Shaping a minibinder against KdsC

The target is 3-deoxy-D-manno-octulosonate 8-phosphate phosphatase KdsC, from Pseudomonadota.

Target sequence: MTTAQNRAAHIRLLVLDVDGVLTDGRIYYGNNGEELKAFNIKDGLGIKLLQGAGVSVAIITGRQSEIVARRARELGITEVIQGREDKRQALLELCQGSELTVQDCAYMGDDLPDLGAIIAAGLGMTVADGSAAVREAADWVSSLNGGCGAVREACEFILSARDEWSSVAAGYAL

Starting binder sequence: MSALERLAERYAAVEARGPSPETYEEAAQINIEVKIAKLKAFYEGAGEEVLQEFERLNDAVRDFLARQ

Predicted starting complex, target first:
């Protein structure tokens, strides 16, 4: 097993940024105050499968969005922290509110606001199109871009490191 | 003394004391500092061999933390 695989085997909580991780990082504005976000449906199933294996999922985002709250509800994500650009501190507070340390957490981000959390987490994760700094600092870099399946790839990686992915996937062949 | 050497000495002192709540807390801080120092070295143009030395130290610190 690689070092990243060894770290992933012990993860109890996956913490996700939204923009550039669950989305492709584009911001869509309409002229009447509309805002849109595009999520990847494969990421959604990955998150549900990870939760089914007993790994919790949380969100920390710098923006405030009802769109994010709605997506989190759809996926059964109860820990949603919005309006926090100080991602490392938010991660520490989340761990303090639970029986976890940062070593129990994977953190997945894509850009400089995520750098402190990626460094502090037990498993630092980023996307293929993440900034150079976070790709250098992370333990694991996806092959897929943010919003294009990178989170699904991360979920499969964690499940595989726990020896749980092959049986989950084979179950769908039945 | 280089940043790498200072961090290695701090880790050596932690390892010598062995696992405890106090040494786990110290190791967690060292882990963060090693990663920050490696990133600084990367942007300052450090060669791959130097970056690998930081990564080896980081792996040792994180293996200590895994005993928790």
């Amino acid at each position: 097993m690689t070092t990243a695989q060894n770290r992933a085997a012990h993860i109890r909580l996956l913490v996700l940024d939204v923009d550039g991780v669950l989305t492709d990082g584009r911001i869509y504005y309409g002229n009447n105050g509309e805002e849109l976000k595009a999520f990847n449906i494969k990421d959604g199933l990955g998150i549900k499968l990870l939760q089914g294996a007993g790994v919790s999922v949380a969100i920390i985002t710098g923006r405030q969005s009802e769109i994010v709250a709605r997506r989190a509800r759809e996926l059964g994500i109860t820990e949603v922290i919005q309006g926090r650009e100080d991602k490392r501190q938010a991660l520490l507070e989340l761990c303090q509110g639970s029986e976890l340390t940062v070593q129990d957490c994977a953190y997945m981000g894509d850009d400089l606001p995520d750098l402190g959390a990626i460094i502090a987490a037990g498993l630092g994760m980023t996307v293929a199109d993440g900034s150079a700094a976070v790709r250098e600092a992370a333990d694991w870099v996806s092959s897929l871009n943010g919003g294009c399946g990178a989170v699904r790839e991360a979920c499969e990686f964690i499940l595989s490191a726990r020896d749980e992915w092959s049986s989950v996937a084979a179950g769908y062949a039945l | 003394m280089s940043a790498l050497e200072r961090l290695a000495e701090r880790y050596a002192a932690v390892e010598a004391r062995g696992p405890s709540p106090e040494t786990y807390e110290e190791a967690a801080q060292i882990n963060i500092e090693v990663k920050i120092a490696k990133l600084k070295a990367f942007y300052e143009g450090a060669g791959e061999e130097v970056l690998q030395e930081f990564e080896r130290l980081n792996d040792a610190v994180r293996d200590f933390l895994a005993r928790q």

All structures and binding effects described here are computed predictions, and none has been measured.

Problem: What does Ile32Val/Asp59Tyr do to the starting binder, our initial baseline?

Solution: Computed binding goes down. In the baseline, Ile32 on helix 2 rests against the target's Ile119, while Asp59 on helix 3 touches the target's Thr3 and forms a salt bridge with its Arg7. The variant cannot be placed reliably on the target. Valine's shorter reach or the loss of aspartate's charge could be responsible.

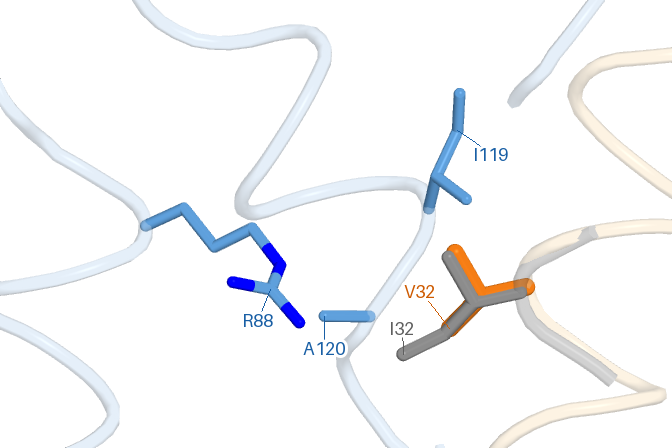
Ile32Val near target Arg88, Ile119 and Ala120, with the old side chain in gray, the new one in orange and target residues in blue. Only one of the repeated predictions is pictured each time, with dashes for its possible hydrogen bonds; only those that persist from model to model count as bonds in the text.

Problem: How does the binder fare with Lys35Ile/Arg62Glu?

Solution: It ranks worse. Lys35 on helix 2 and Arg62 on helix 3 both form salt bridges with the target's Asp139. Lys35 also lies against target Ile119, while Arg62 hydrogen-bonds to the target's Gly122 backbone and crowds its similarly charged Arg7. The variant has no dependable bound structure, plausibly because Asp139 loses its positive partners and faces an acid instead.

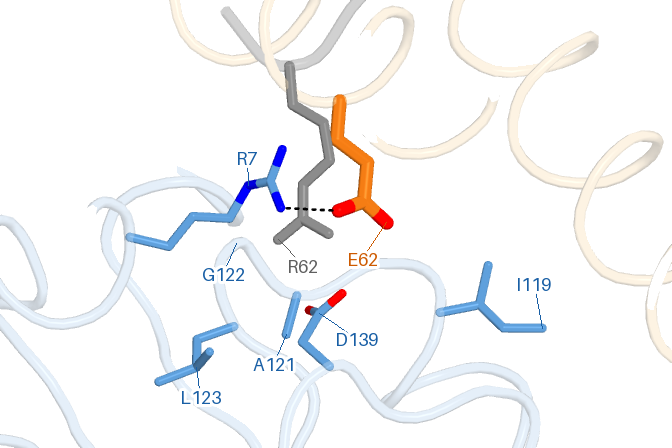
Arg62Glu with target Arg7, Gly122 and Asp139 among the surrounding residues.

Problem: What is the effect of Asn31Arg?

Solution: Predicted binding is about the same. Asn31 on helix 2 only grazes the target's Gln103 and Ile119, whereas the longer arginine hydrogen-bonds to the target backbone at Ile119, Ala120 and Ala121. The gain may be offset by the cost of pulling a flexible, charged side chain out of water. The baseline stands.

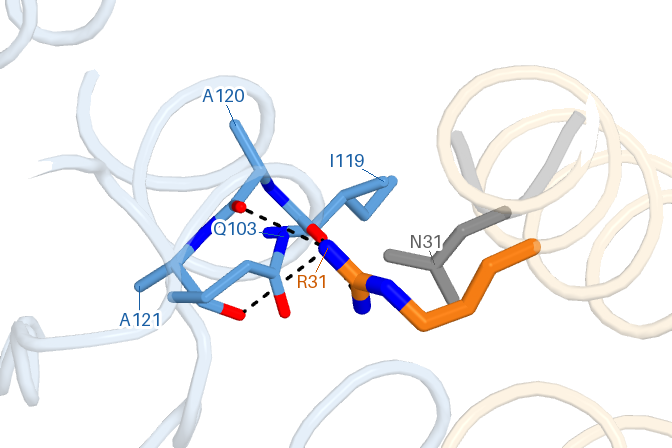
Asn31Arg beside target Gln103, Ile119, Ala120 and Ala121.

Problem: Does lengthening an acid with Asp59Glu make a difference?

Solution: The ranking hardly moves, and the swap is not kept. Glu59 stays against the target's Thr3 and gains a hydrogen bond to it, but the salt bridge to target Arg7 is gone. This looks like an even trade between polar contacts.

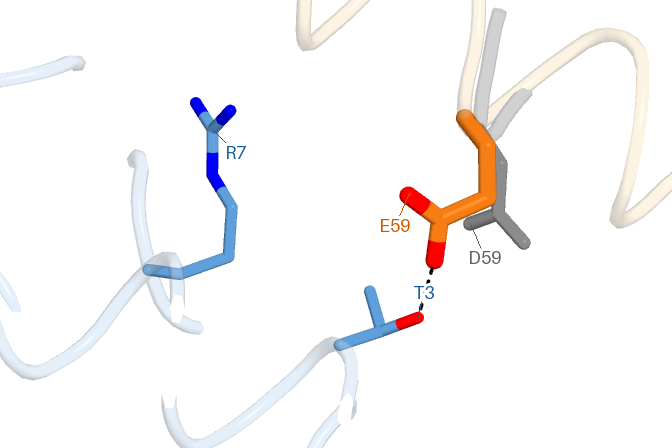
Asp59Glu next to target Thr3 and Arg7.

Problem: What happens with Lys35Glu/Arg62Leu?

Solution: The variant scores far below the baseline. The salt bridges from these positions to the target's Asp139 can no longer form, and no convincing complex emerges. Repulsion between the binder's Glu35 and that aspartate is a likely contributor, although the pair does not separate it from the effect of Leu62.

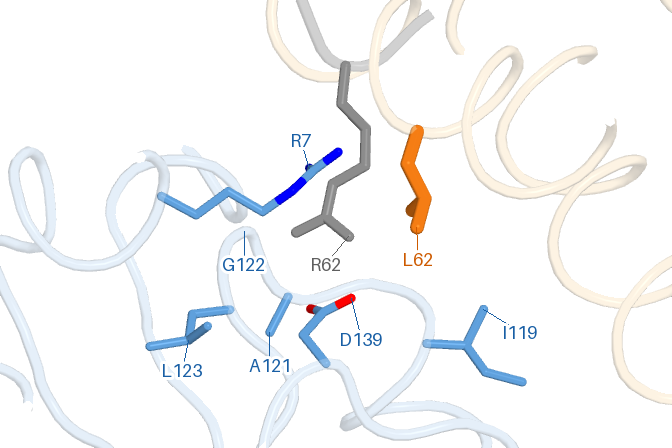
Arg62Leu in the region of target Arg7, Gly122 and Asp139.

Problem: Where does Ile32Trp/Arg62Asp leave the design?

Solution: Predicted binding is weaker, and the binder's placement becomes uncertain. Tryptophan is much bulkier than the isoleucine that sat against the target's Ile119, and Asp62 puts a negative charge where arginine paired with the target's Asp139. Either could disturb the fit.

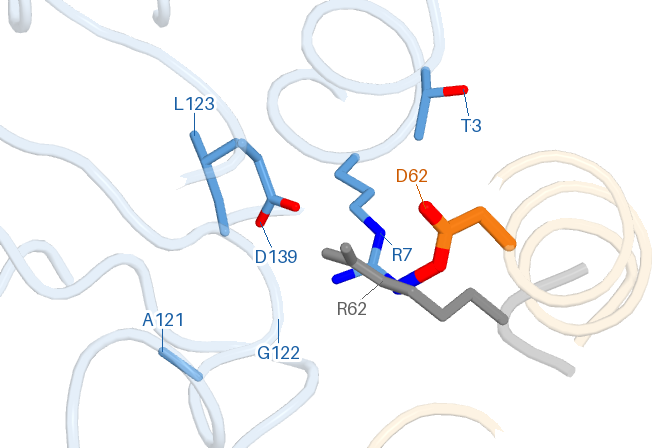
Arg62Asp with target Thr3, Arg7, Gly122 and Asp139 nearby.

Problem: How does Phe42His/Asp59Glu compare with the baseline?

Solution: The two rank about level, so the baseline stays. His42 on helix 2 leans on the target's Glu136 as phenylalanine did, and this time Glu59 keeps both the contact with target Thr3 and the bridge to Arg7. The binder's Lys38 loses its salt bridge to Glu136. Since Asp59Glu alone was neutral, histidine's flat ring seems an adequate substitute at position 42.

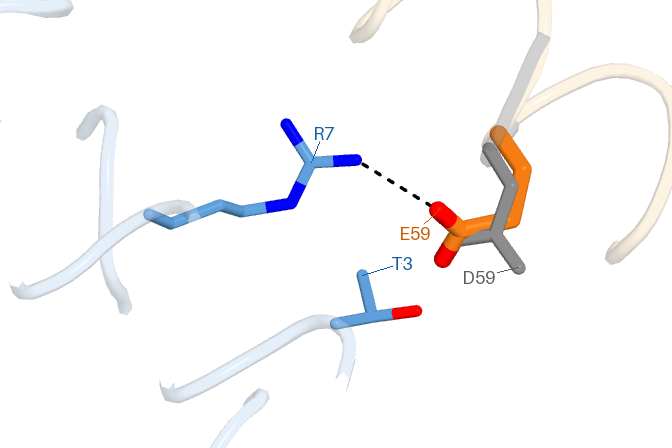
Asp59Glu alongside target Thr3 and Arg7.

Problem: What comes of Asn31Arg/Ala66Leu?

Solution: Computed binding goes up, and this variant becomes the baseline. Arg31 hydrogen-bonds to the target backbone at Ile119 and Ala120. Near the end of helix 3, where Ala66 had no consistent contact, leucine reaches the target's His10. The bridge from binder Lys38 to target Glu136 is lost. Asn31Arg alone changed little, which points to the added nonpolar surface of Leu66, either by itself or in cooperation with Arg31.

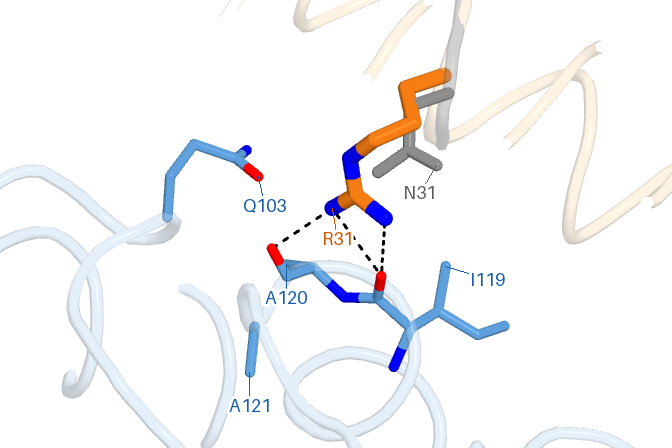
Asn31Arg facing target Gln103, Ile119, Ala120 and Ala121.

Problem: How does the new baseline respond to Leu65Asp?

Solution: The swap is predicted to impair binding. Leu65 on helix 3 lies against the target's Gln103, and aspartate exchanges that contact for a salt bridge with target Arg7. Meanwhile the binder's Asp59 loses its own bridge to Arg7, so the pairing has merely moved. Binder Lys38 regains its bridge to target Glu136, but leucine's packing and its preference for helices are probably worth more.

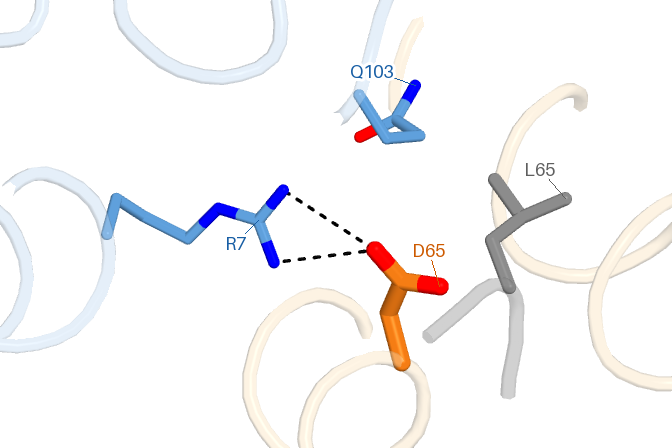
Leu65Asp with target Arg7 and Gln103.

Problem: What does Leu39Ala/Phe42Leu do?

Solution: Predicted binding is much weaker. On helix 2, Leu39 fits against the target's Leu115 and Glu136, and Phe42 also covers Glu136. With both side chains smaller, the model finds no trustworthy docking arrangement. Removing that much nonpolar surface probably hollows out the patch.

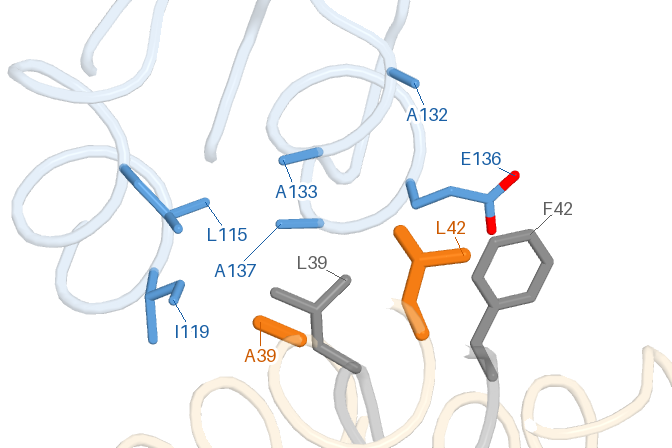
Leu39Ala/Phe42Leu opposite target Leu115, Ala133, Glu136 and their neighbors.

Problem: What is the result of Lys35Phe?

Solution: It ranks far worse. In this baseline, Lys35 lays its carbon chain against the target's Ile119, hydrogen-bonds to the target's Ala137 backbone and bridges to Asp139, despite being near the positive Arg7. Phenylalanine can supply nonpolar contact but neither polar bond, and the complex is no longer predicted with confidence. This single swap suggests that lysine's slender shape and charged tip matter, which fits the earlier pairs containing isoleucine or glutamate here.

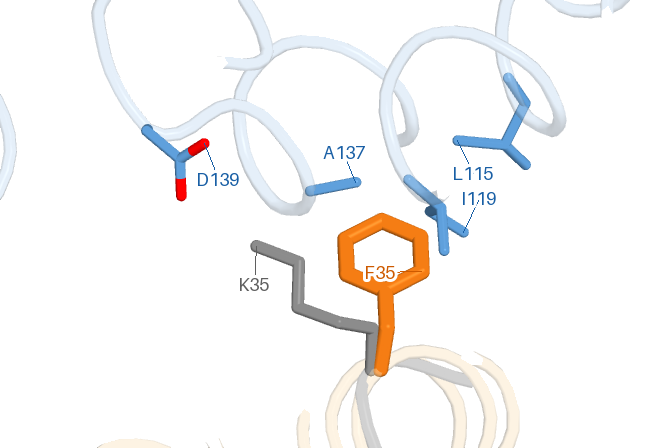
Lys35Phe, with the variant laid onto the earlier design's pose, near target Leu115, Ile119, Ala137 and Asp139.

Problem: What follows from Phe42Ala?

Solution: Computed binding drops. Ala42 still touches the target's Glu136, and the binder's Asp59 picks up a hydrogen bond to target Thr3, so the contacts alone do not explain the decline. A methyl group presumably covers much less of Glu136 than the ring of phenylalanine or histidine.

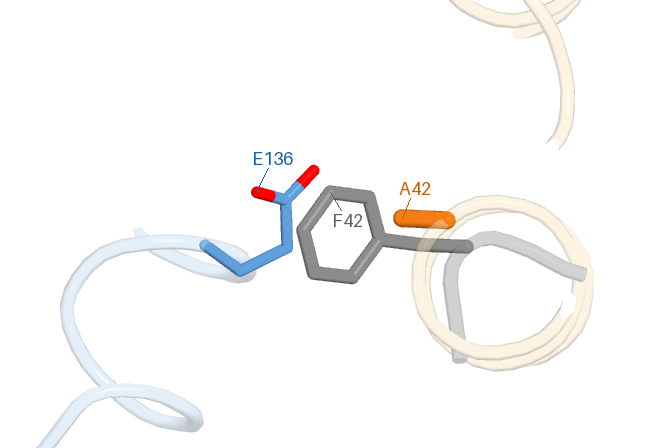
Phe42Ala beside target Glu136.

Problem: How does Arg31Phe/Arg62Val rank?

Solution: It comes out about even with the baseline and is not adopted. Phe31 gives up arginine's backbone hydrogen bonds and settles against the target's Gly122. Val62 touches target Thr3 and Arg7, shedding both the bridge to Asp139 and the like-charge encounter with Arg7. Other polar contacts shift too. Losses and gains may cancel, but evidently neither binder arginine is indispensable in the model.

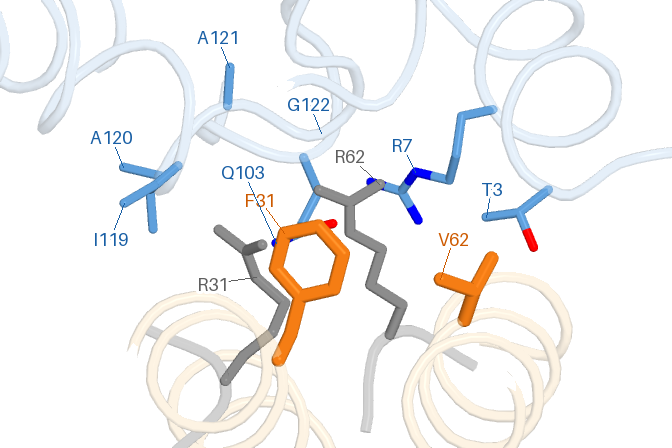
Arg31Phe/Arg62Val among target residues including Thr3, Arg7, Ala120 and Gly122.

Problem: What does Arg62Met do on its own?

Solution: It scores far above the baseline and takes its place. Arg62 bridged to the target's Asp139 and bonded to the backbone of its Ala121 and Gly122, but also pressed a positive charge against its Arg7. Methionine nestles against target Gln103 and Gly122 instead. A flexible, neutral chain probably fills the space without that repulsion, although binder Arg31 now comes near Arg7. Valine and leucine brought no such gain here, but their shapes differ and each came with another swap.

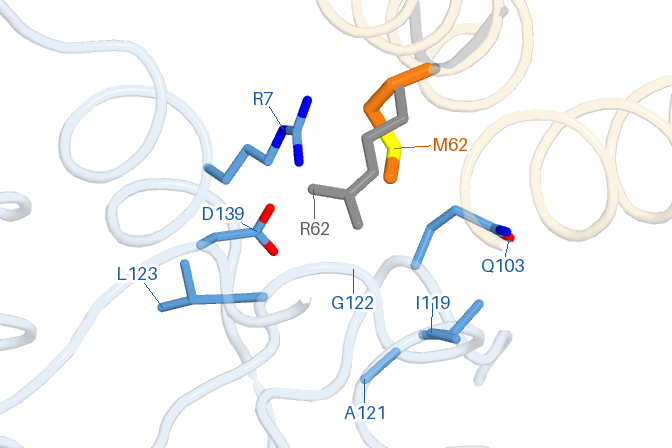
Arg62Met surrounded by target residues including Arg7, Gln103, Gly122 and Asp139.

Problem: What changes with Ile36Glu/Asp63Glu?

Solution: Predicted binding is essentially unchanged, and the baseline stays. Ile36 on helix 2 only brushed the target's Ile119, whereas glutamate lies against it and forms a salt bridge with target Arg88. The binder's Ile32 loses its contact with Arg88, which may cancel the benefit. Position 63 on helix 3 makes no lasting contact with either acid.

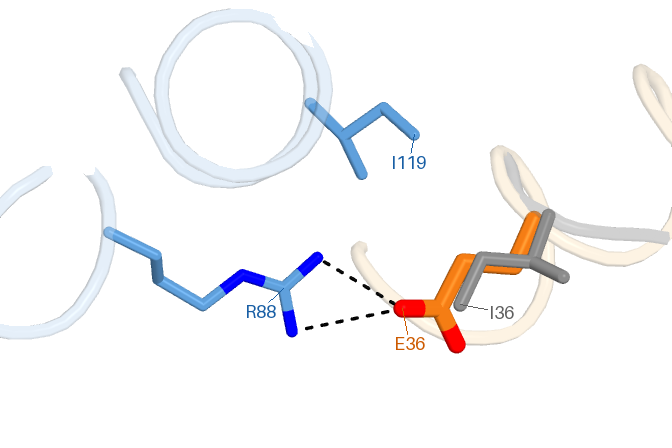
Ile36Glu near target Arg88 and Ile119.

Problem: How does Glu55Lys/Asp63Glu fare?

Solution: The pair is predicted to improve binding and is carried forward. Glu55 on helix 3 bridged to the target's Arg7 but sat near its negative Asp139, while Lys55 has no steady partner. This time Glu63 hydrogen-bonds to target Thr3 and Asn6. Elsewhere, binder Arg31 is no longer close to Arg7, and binder Lys38 bonds with target Glu136 again. Relief of repulsion and the new bonds may both help. Asp63Glu brought no evident gain in its previous pairing, and neither swap is tested alone.

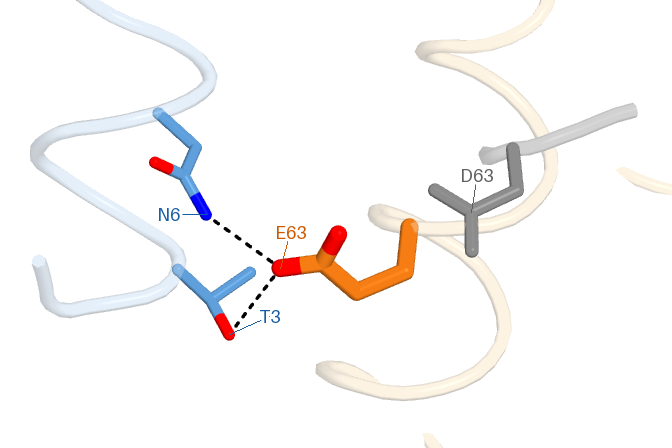
Asp63Glu with target Thr3 and Asn6.

Problem: What is the effect of Phe42Leu/Asn58Ala?

Solution: Computed binding goes down sharply. Leu42 still meets the target's Glu136, but Ala58 on helix 3 cannot make asparagine's hydrogen bond to target Asp139. The binder's Leu39 and Tyr43 also lose hold of target Ala133, and its Lys38 loses a bond to the Glu136 backbone. Helix 2 appears to sit less snugly, though the blame cannot be assigned to one swap.

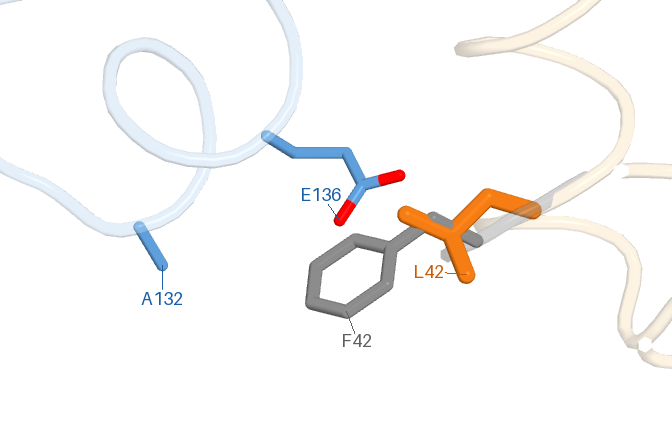
Phe42Leu next to target Ala132 and Glu136.

Problem: What happens with Leu39Ala by itself?

Solution: The variant ranks far worse, with no reliable position on the target. Leu39 spans the target's Leu115, Ala133 and Glu136, and alanine is probably too short to fill that space. The result suggests that this swap could account for much of the earlier drop with Leu39Ala/Phe42Leu.

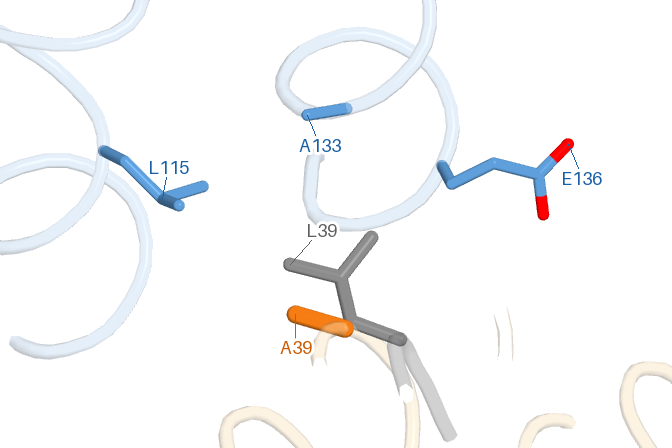
Leu39Ala opposite target Leu115, Ala133 and Glu136.

The best design overall carries Asn31Arg/Glu55Lys/Arg62Met/Asp63Glu/Ala66Leu. It ranks far better than the starting binder, and its interface is predicted with confidence.

Final binder sequence: MSALERLAERYAAVEARGPSPETYEEAAQIRIEVKIAKLKAFYEGAGEEVLQEFKRLNDAVMEFLLRQ

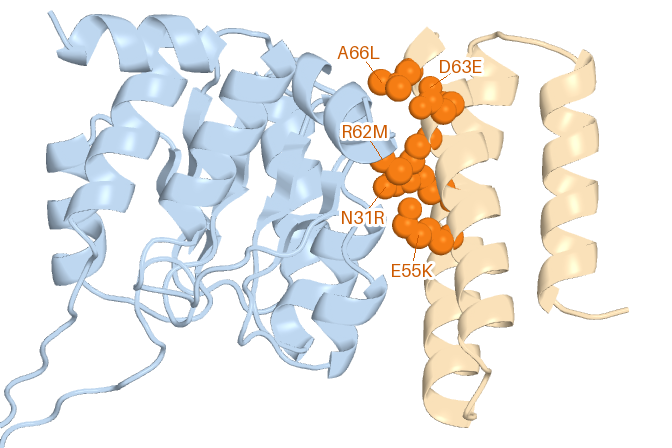
The whole final complex, with the target in pale blue, the binder in pale orange and the side chains that differ from the start as orange spheres.

On the binder's helix 2, the predictions favor keeping leucine at 39 against the target's Leu115, Ala133 and Glu136, and lysine at 35 to reach its Ile119, Ala137 and Asp139. Position 42 appears to suit a flat ring over target Glu136. Binder Ile32, Lys38 and Tyr43 support this face, while Arg31 bonds to the target's Ala121 and Gly122 backbone and to Asp139, though it seems replaceable.

On helix 3, they favor methionine at 62, the clearest gain from a single swap, which ends up against the target's Thr3, Arg7 and Asp139. Leucines at 65 and 66 cover target Gln103 and His10. The favored design also has Asn58 bonding to target Asp139 and Glu63 bonding to target Thr3 and Asn6, with lysine replacing the acid at 55.

The predictions argue against shrinking binder positions 39 or 42, replacing Lys35, or putting aspartate at 65. They also suggest caution with charge at 62, where the target's Arg7 and Asp139 lie so close that a side chain attracted to one risks being repelled by the other. On this surface, well-fitted packing tends to be favored over simply adding another salt bridge.